# Side-chain replacements in a minibinder for a PucR family regulator

A tryptophan on a helix, with alanine, valine and leucine nearby, is the most distinctive residue of this site on a PucR family transcriptional regulator from Actinomycetes. Neighbouring strands and loops complete the surface.

Target sequence: MTKDIIALTGKMPDAWSVVAGLLAGGPELRLRTAGEGAVLQLCDEGGRPLVSVESPVLVQVPGETVRLLGPEAATDGDGPVWWVEARASTAVPEAERLAGAFAGRLAGMLGGTVWPPGAGESVSV

Starting binder, 64 residues with two helices: MSLELIKKLAKQWAEAYKEYEKAVEEMEEADEEDSEERRREVEKLRKKAKKLFWALVLAIAAAL

Modelled complex:
Amino acid sequence: MTKDIIALTGKMPDAWSVVAGLLAGGPELRLRTAGEGAVLQLCDEGGRPLVSVESPVLVQVPGETVRLLGPEAATDGDGPVWWVEARASTAVPEAERLAGAFAGRLAGMLGGTVWPPGAGESVSV
Amino acid sequence: MSLELIKKLAKQWAEAYKEYEKAVEEMEEADEEDSEERRREVEKLRKKAKKLFWALVLAIAAAL
């Protein structure tokens, strides 16, 4: 079971920005790929996946984020927006915090918001 | 040595992403008869770019 947390950014996420976002939850980055290299997983010390991140996707249709996620996903302007989906394991409470910290930092660096509302508020560790 | 890997992956990713973008543009310009083959090519190139993107993320993270 997972909870979806999505960063909707104005600027394209690059690999450096993604690494910076992953560090928002703490300095330990235990990373692997899954899905034939299409998905990045942030894992705990025992190798259990906590957060799975899909590769960034450009959403070019005006209003598409609102259509897909509802009015809380409105973005500034009608221009293209980058969609970065993180799925947090619900079996581990820390996973949601880590996904929120990731999405929140990414949105802060790249000009955007986090869905659902409030998910991007992180507690500094 | 980790810097050399990062440089190699960044170049590979940039090339793959440009190839993907070009394929998307060609699909959008040539819409009609046989867009299924172009959609398959776009999907193949997108998968390649996704793999390289995450490989680059891993290489950067490992250098920290």

All structures and binding effects here are model predictions, and experiments might show something different. Each mutant is made from the best design so far, called the baseline, and compared with it.

## L3→M/K47→M

Q: Binder L3, in the first helix, has no steady target contact, and K47, in the second, only grazes target E36. After L3→M/K47→M, does predicted binding go down?

A: No, it goes up, and both replacements join the baseline. M3 makes no steady contact, while M47 rests against target A38. Binder L56, V57 and L64 also gain contacts with target W16, L40 and L23, respectively. Methionine plausibly suits the nonpolar alanine better than lysine does, but neither replacement is tested alone.

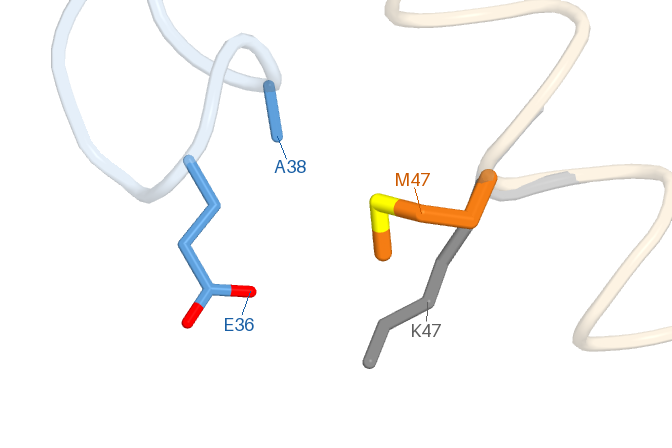
K47→M beside target E36 and A38, with the old side chain gray, the new one orange and target residues blue. Only one of the repeated predictions is pictured each time, with dashes for its possible hydrogen bonds; the description keeps to bonds found in a majority of the models.

## V57→Y

Q: Binder V57, in the second helix, sits against target A15, V18 and L40. How would you describe the impact of V57→Y on binding?

A: Strongly negative, by prediction. The mutant cannot be placed reliably on the target, probably because a space that fits valine cannot hold a tyrosine ring.

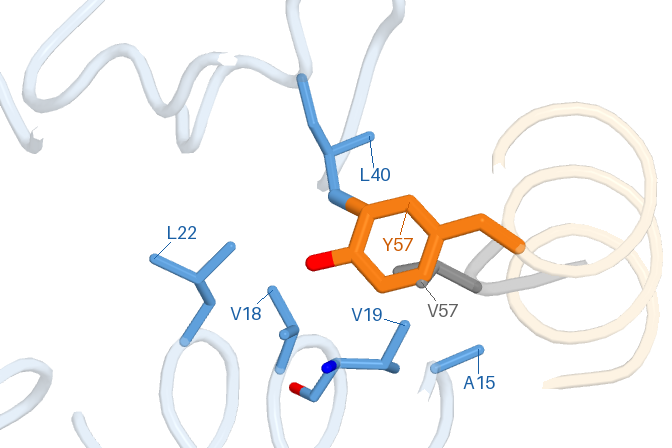
V57→Y among target A15, V18, V19, L22 and L40.

## Y17→V/I60→W

Q: Binder Y17, in the first helix, touches target M12, and I60, in the second, meets target A15, W16 and V19. Is Y17→V/I60→W worse at binding than the baseline?

A: Yes, it is predicted to be far worse. V17 has no steady contact, and binder W13 also loses target M12. W60 keeps target W16 and V19 but not A15. Either the shorter valine or the bulkier tryptophan could be responsible.

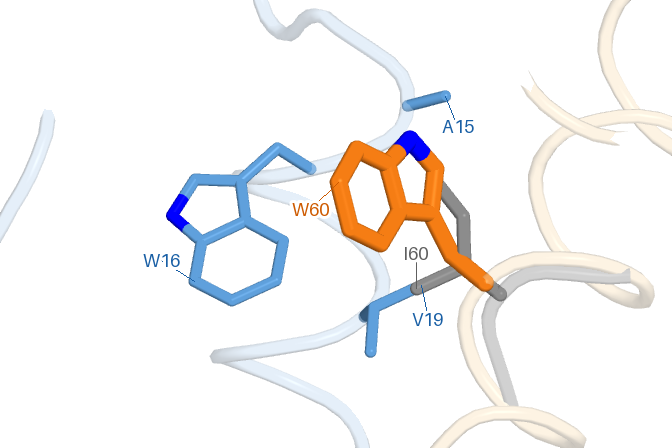
I60→W with target A15, W16 and V19.

## K18→R/K22→R

Q: Binder K18 and K22, in the first helix, make no lasting target contact. Does modelled binding fall after K18→R/K22→R?

A: No, it stays about level, and the baseline stands. Neither arginine engages the target, though binder L56 loses target W16. Keeping the same charge away from the interface probably changes little.

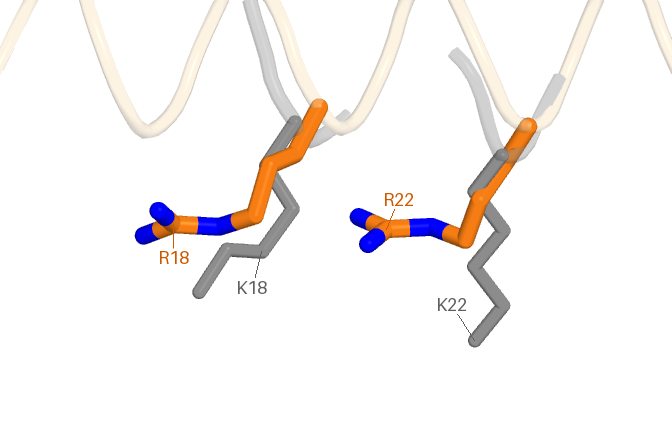
K18→R/K22→R, with no target residue close enough to draw.

## L56→K

Q: Binder L56, in the second helix, lies against target A15 and W16. What impact is L56→K expected to have?

A: A negative one. K56 retains only target A15. Binder Y17 loses target M12, while binder I6 and K50 gain target W16 and A38, respectively. A charged side chain may be unwelcome beside this nonpolar patch.

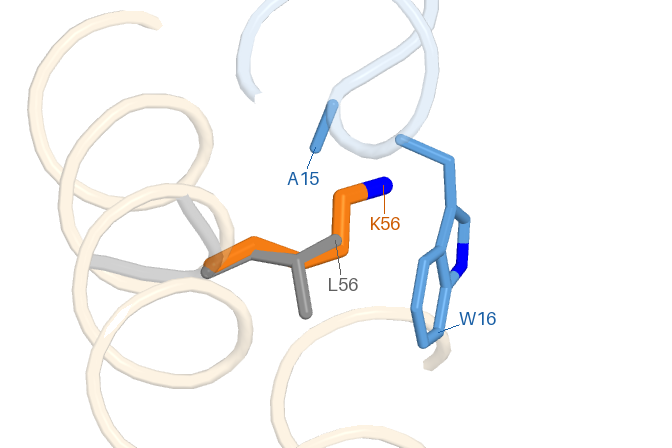
L56→K next to target A15 and W16.

## W54→S/A61→L

Q: In the binder's second helix, W54 contacts target V18, A38, V39, L40, V53, E54 and S55 and hydrogen-bonds to the A38 backbone. Binder A61 just brushes target V19, L29 and L31. Does W54→S/A61→L bind less well than the baseline?

A: Yes, far less well in the model. S54 touches target L40 and hydrogen-bonds to the backbone of target G37, while L61 meets target V19, L23 and L31. Binder K50 and K51 form salt bridges with target E54 and E36, respectively. These gains probably cannot replace the tryptophan's broad packing, although L61 may share the blame.

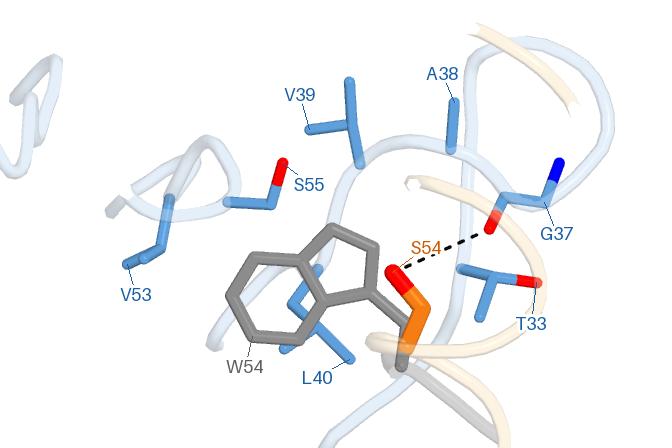
W54→S amid target T33, G37, A38, V39, L40, V53 and S55.

## F53→I

Q: Binder F53, in the second helix, nestles among target D14, A15, V18 and P56. After F53→I, does predicted binding go down?

A: Yes, sharply, and no dependable bound arrangement emerges. The shorter, branched isoleucine probably cannot span the target's helix and loop as the flat ring does.

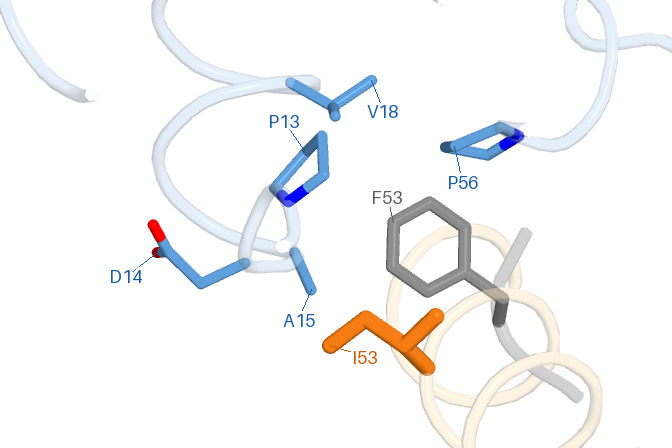
F53→I with target P13, D14, A15, V18 and P56.

## L58→W

Q: Binder L58, in the second helix, rests on target strand residues L31, T33 and L40. How would you describe the effect of L58→W?

A: Very negative, as computed. The model settles on no trustworthy placement, which suggests too little room over the strands for tryptophan's double ring.

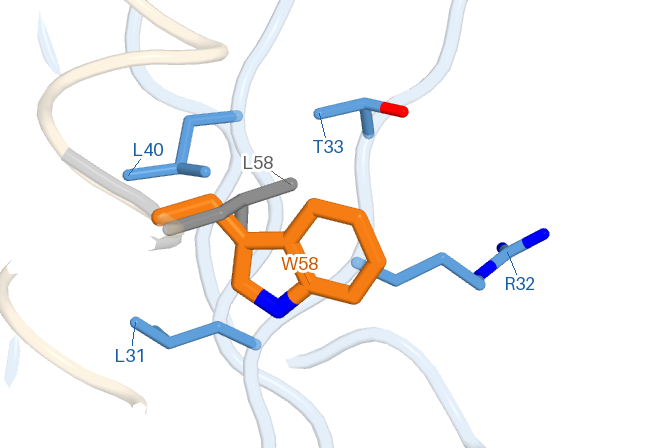
L58→W beside target L31, R32, T33 and L40.

## W54→Q/L56→Q

Q: Binder W54 occupies the pocket around target A38, L40 and V53, and binder L56 touches target A15 and W16. Is W54→Q/L56→Q worse than the baseline?

A: Yes, predicted binding is much worse, with no reliable complex to inspect. Glutamine can hydrogen-bond but offers little nonpolar surface, so lost packing is a likely cause. The two replacements cannot be separated here.

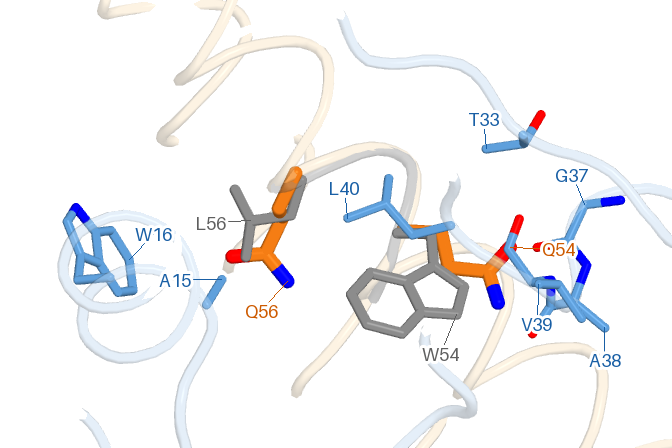
W54→Q/L56→Q laid onto the earlier design's pose, near target A15, W16, T33, G37, A38, V39 and L40.

## M47→L/L64→I

Q: Binder M47 touches target A38, and L64, at the binder's very end, touches target L23. Does computed binding drop after M47→L/L64→I?

A: No, it holds roughly level, and the baseline is kept. L47 only skims target A38, and I64 lightly meets target V19 and L23. These peripheral positions seem to tolerate looser packing from similar nonpolar side chains.

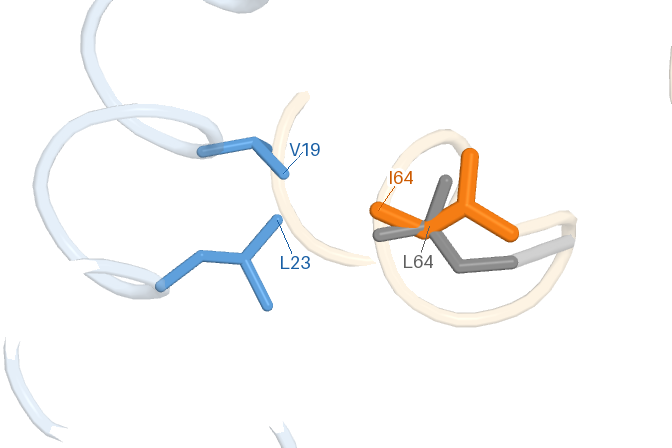
L64→I with target V19 and L23.

## W54→H

Q: Binder W54 reaches from target V18 across A38–L40 to V53–S55, bonding to the A38 backbone. What is the impact of W54→H alone?

A: Severely negative, the prediction says. H54 keeps target A38, V39 and L40 and hydrogen-bonds to the G37 backbone instead, but it loses target V18 and V53–S55. A ring and a hydrogen bond are apparently insufficient without tryptophan's size.

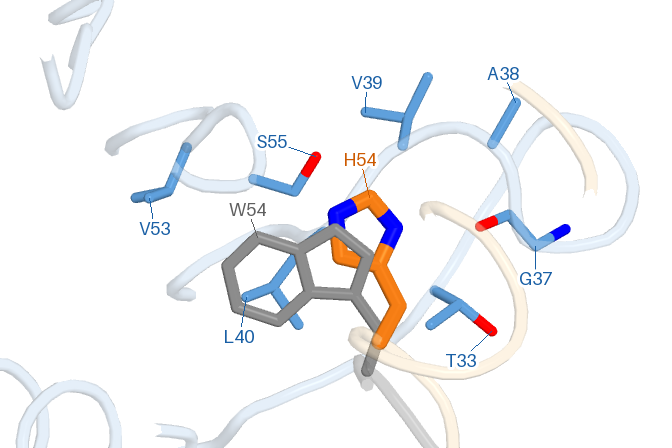
W54→H among target T33, G37, A38, V39, L40, V53 and S55.

## I6→T

Q: Binder I6, in the first helix, makes glancing contact with target W16. Is the I6→T mutant worse at binding than the baseline?

A: No, they are predicted to be comparable, and I6 stays. T6 grazes the same tryptophan, and binder K51 gains a hydrogen bond to the backbone of target E36. So light a contact at position 6 probably contributes little.

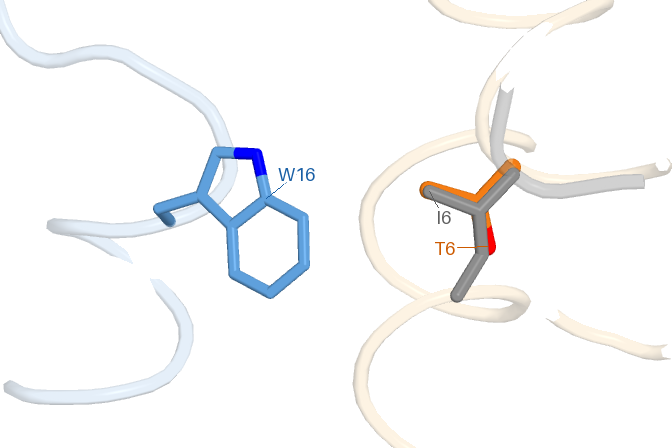
I6→T near target W16.

## K50→W

Q: Binder K50, in the second helix, leans on target S55. After K50→W, does predicted binding weaken?

A: No, it stays about the same, so the baseline remains. W50 covers target M12, S55, P56 and W82, but binder F53 loses target P56, and binder W54 loses target V18 and E54. The new ring seems to gain its packing at its neighbours' expense.

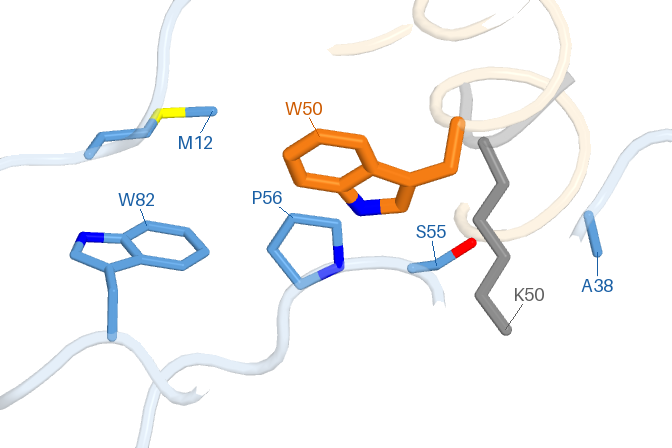
K50→W with target M12, A38, S55, P56 and W82.

## L56→F

Q: Binder L56 contacts A15 and W16 on the target's helix. How would you describe the impact of L56→F?

A: Negative, according to the model. F56 touches only target A15. Binder I6 and K50 gain contacts, but binder V57 loses target L40 and binder L64 loses target L23. The larger ring may shift how the helix sits.

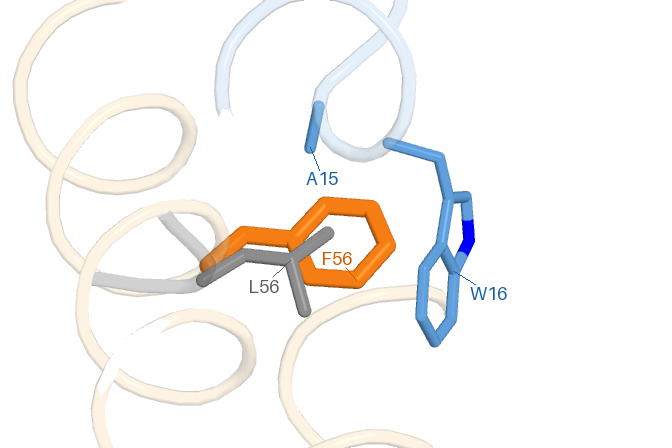
L56→F beside target A15 and W16.

## F53→M/L56→I

Q: Binder F53 meets target D14, A15, V18 and P56, and binder L56 meets target A15 and W16. Is F53→M/L56→I a poorer binder than the baseline?

A: Yes, it is expected to be far poorer. M53 touches target loop residues P13, D14 and P56 but leaves A15 and V18, and I56 keeps only target A15. Losing the ring is a plausible cause, given F53→I, though I56 may contribute.

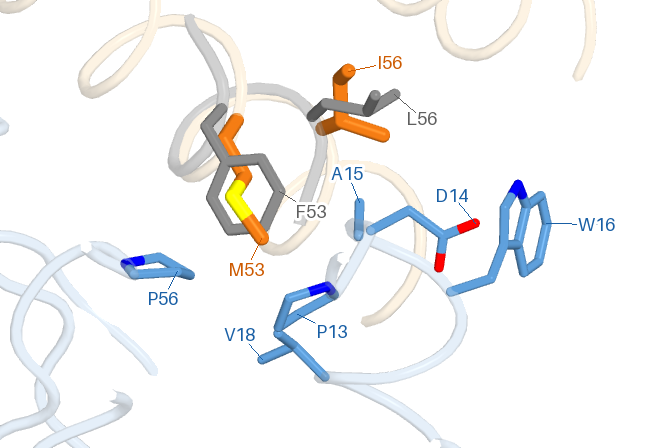
F53→M/L56→I with target P13, D14, A15, W16, V18 and P56.

## L58→V/I60→A

Q: Binder L58 covers target L31, T33 and L40, and binder I60 covers target A15, W16 and V19. Does modelled binding go down after L58→V/I60→A?

A: Yes, steeply. V58 scarcely reaches target T33 and L40, and A60 retains only target W16. The shorter side chains probably leave gaps, though their individual costs are unknown.

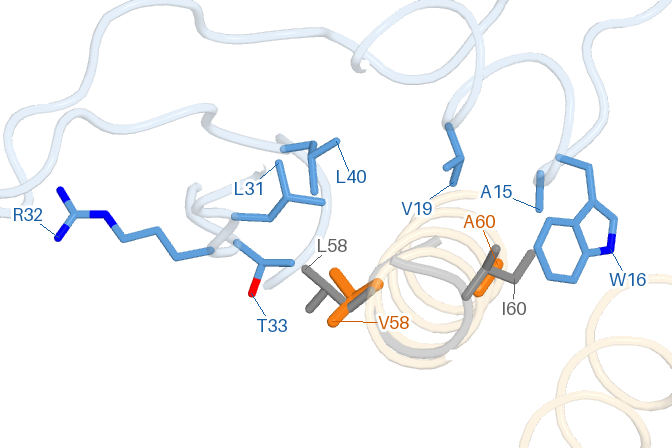
L58→V/I60→A with target A15, W16, V19, L31, R32, T33 and L40.

## L56→H

Q: Binder L56 sits against target A15 and W16. What impact is L56→H predicted to have?

A: A positive one, and H56 joins the baseline. It touches only target A15, as lysine and phenylalanine do, so its own contacts do not explain the gain. Histidine is compact and mostly uncharged, and may fit without disturbing its neighbours, whose contacts are all kept.

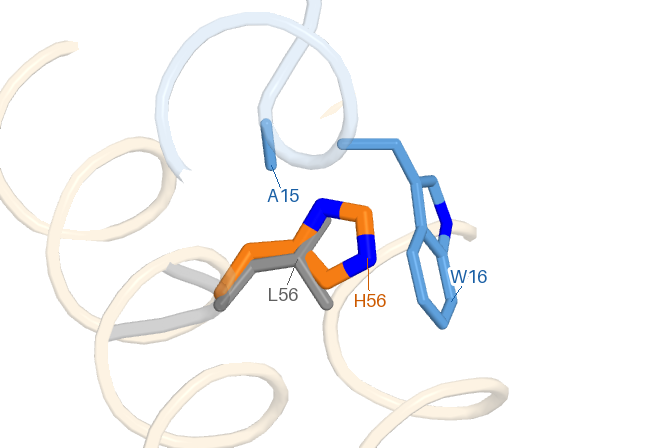
L56→H next to target A15 and W16.

## V57→A

Q: Binder V57 now rests on target A15 and V18. Is V57→A worse at binding than the baseline?

A: Yes, far worse by prediction, so valine stays. A57 only brushes target A15, V19 and L40. Binder L58 gains target R32 and T33, while binder L64 loses target L23. Since tyrosine also fares badly, this space seems to need something close to valine's size.

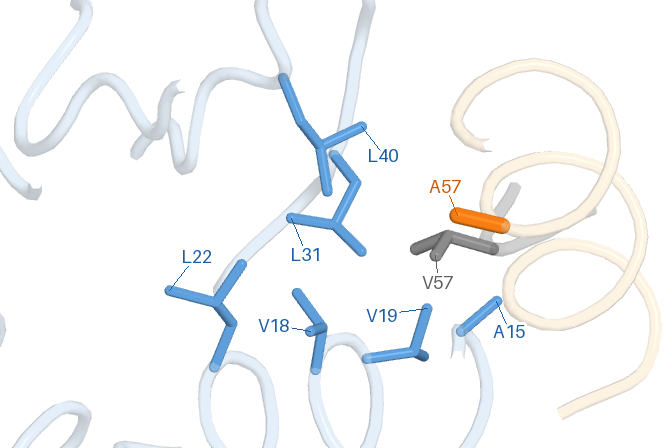
V57→A among target A15, V18, V19, L22, L31 and L40.

## The final design: L3→M/K47→M/L56→H

The best design overall carries L3→M/K47→M/L56→H. It is predicted to bind better than the start, and its interface is modelled with confidence.

Final sequence: MSMELIKKLAKQWAEAYKEYEKAVEEMEEADEEDSEERRREVEKLRMKAKKLFWAHVLAIAAAL

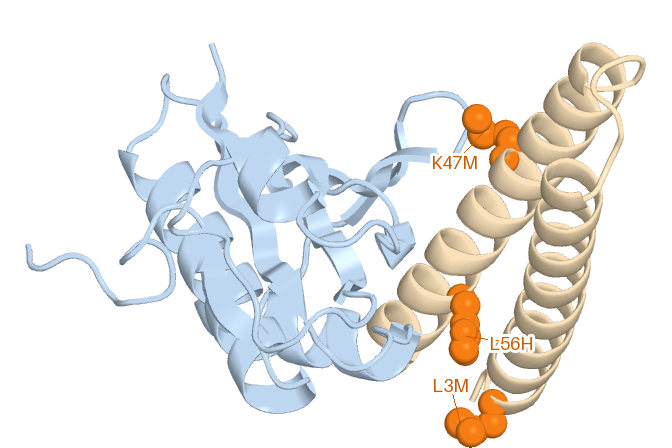
The whole final complex, with the target pale blue, the binder pale orange and side chains that differ from the start as orange spheres.

## What this target wants from a binder

The predictions favor a closely fitted nonpolar face on the binder's second helix. Single replacements support tryptophan at 54, filling its pocket and bonding to the backbone of target A38; phenylalanine at 53, bridging the target's helix and loop; valine at 57; and leucine at 58, over the strands. Isoleucine at 60 also looks worth keeping, though it changes only alongside other replacements.

At binder position 56, the predictions prefer histidine to leucine, and leucine to lysine or phenylalanine. Methionine at 47 may help, while positions 6, 18, 22, 50 and 64 tolerate the replacements tried. The changes to avoid, on this computed evidence, are shrinking or removing the rings at 53 and 54, putting bulky aromatics at 57 or 58, and trimming 57 to alanine.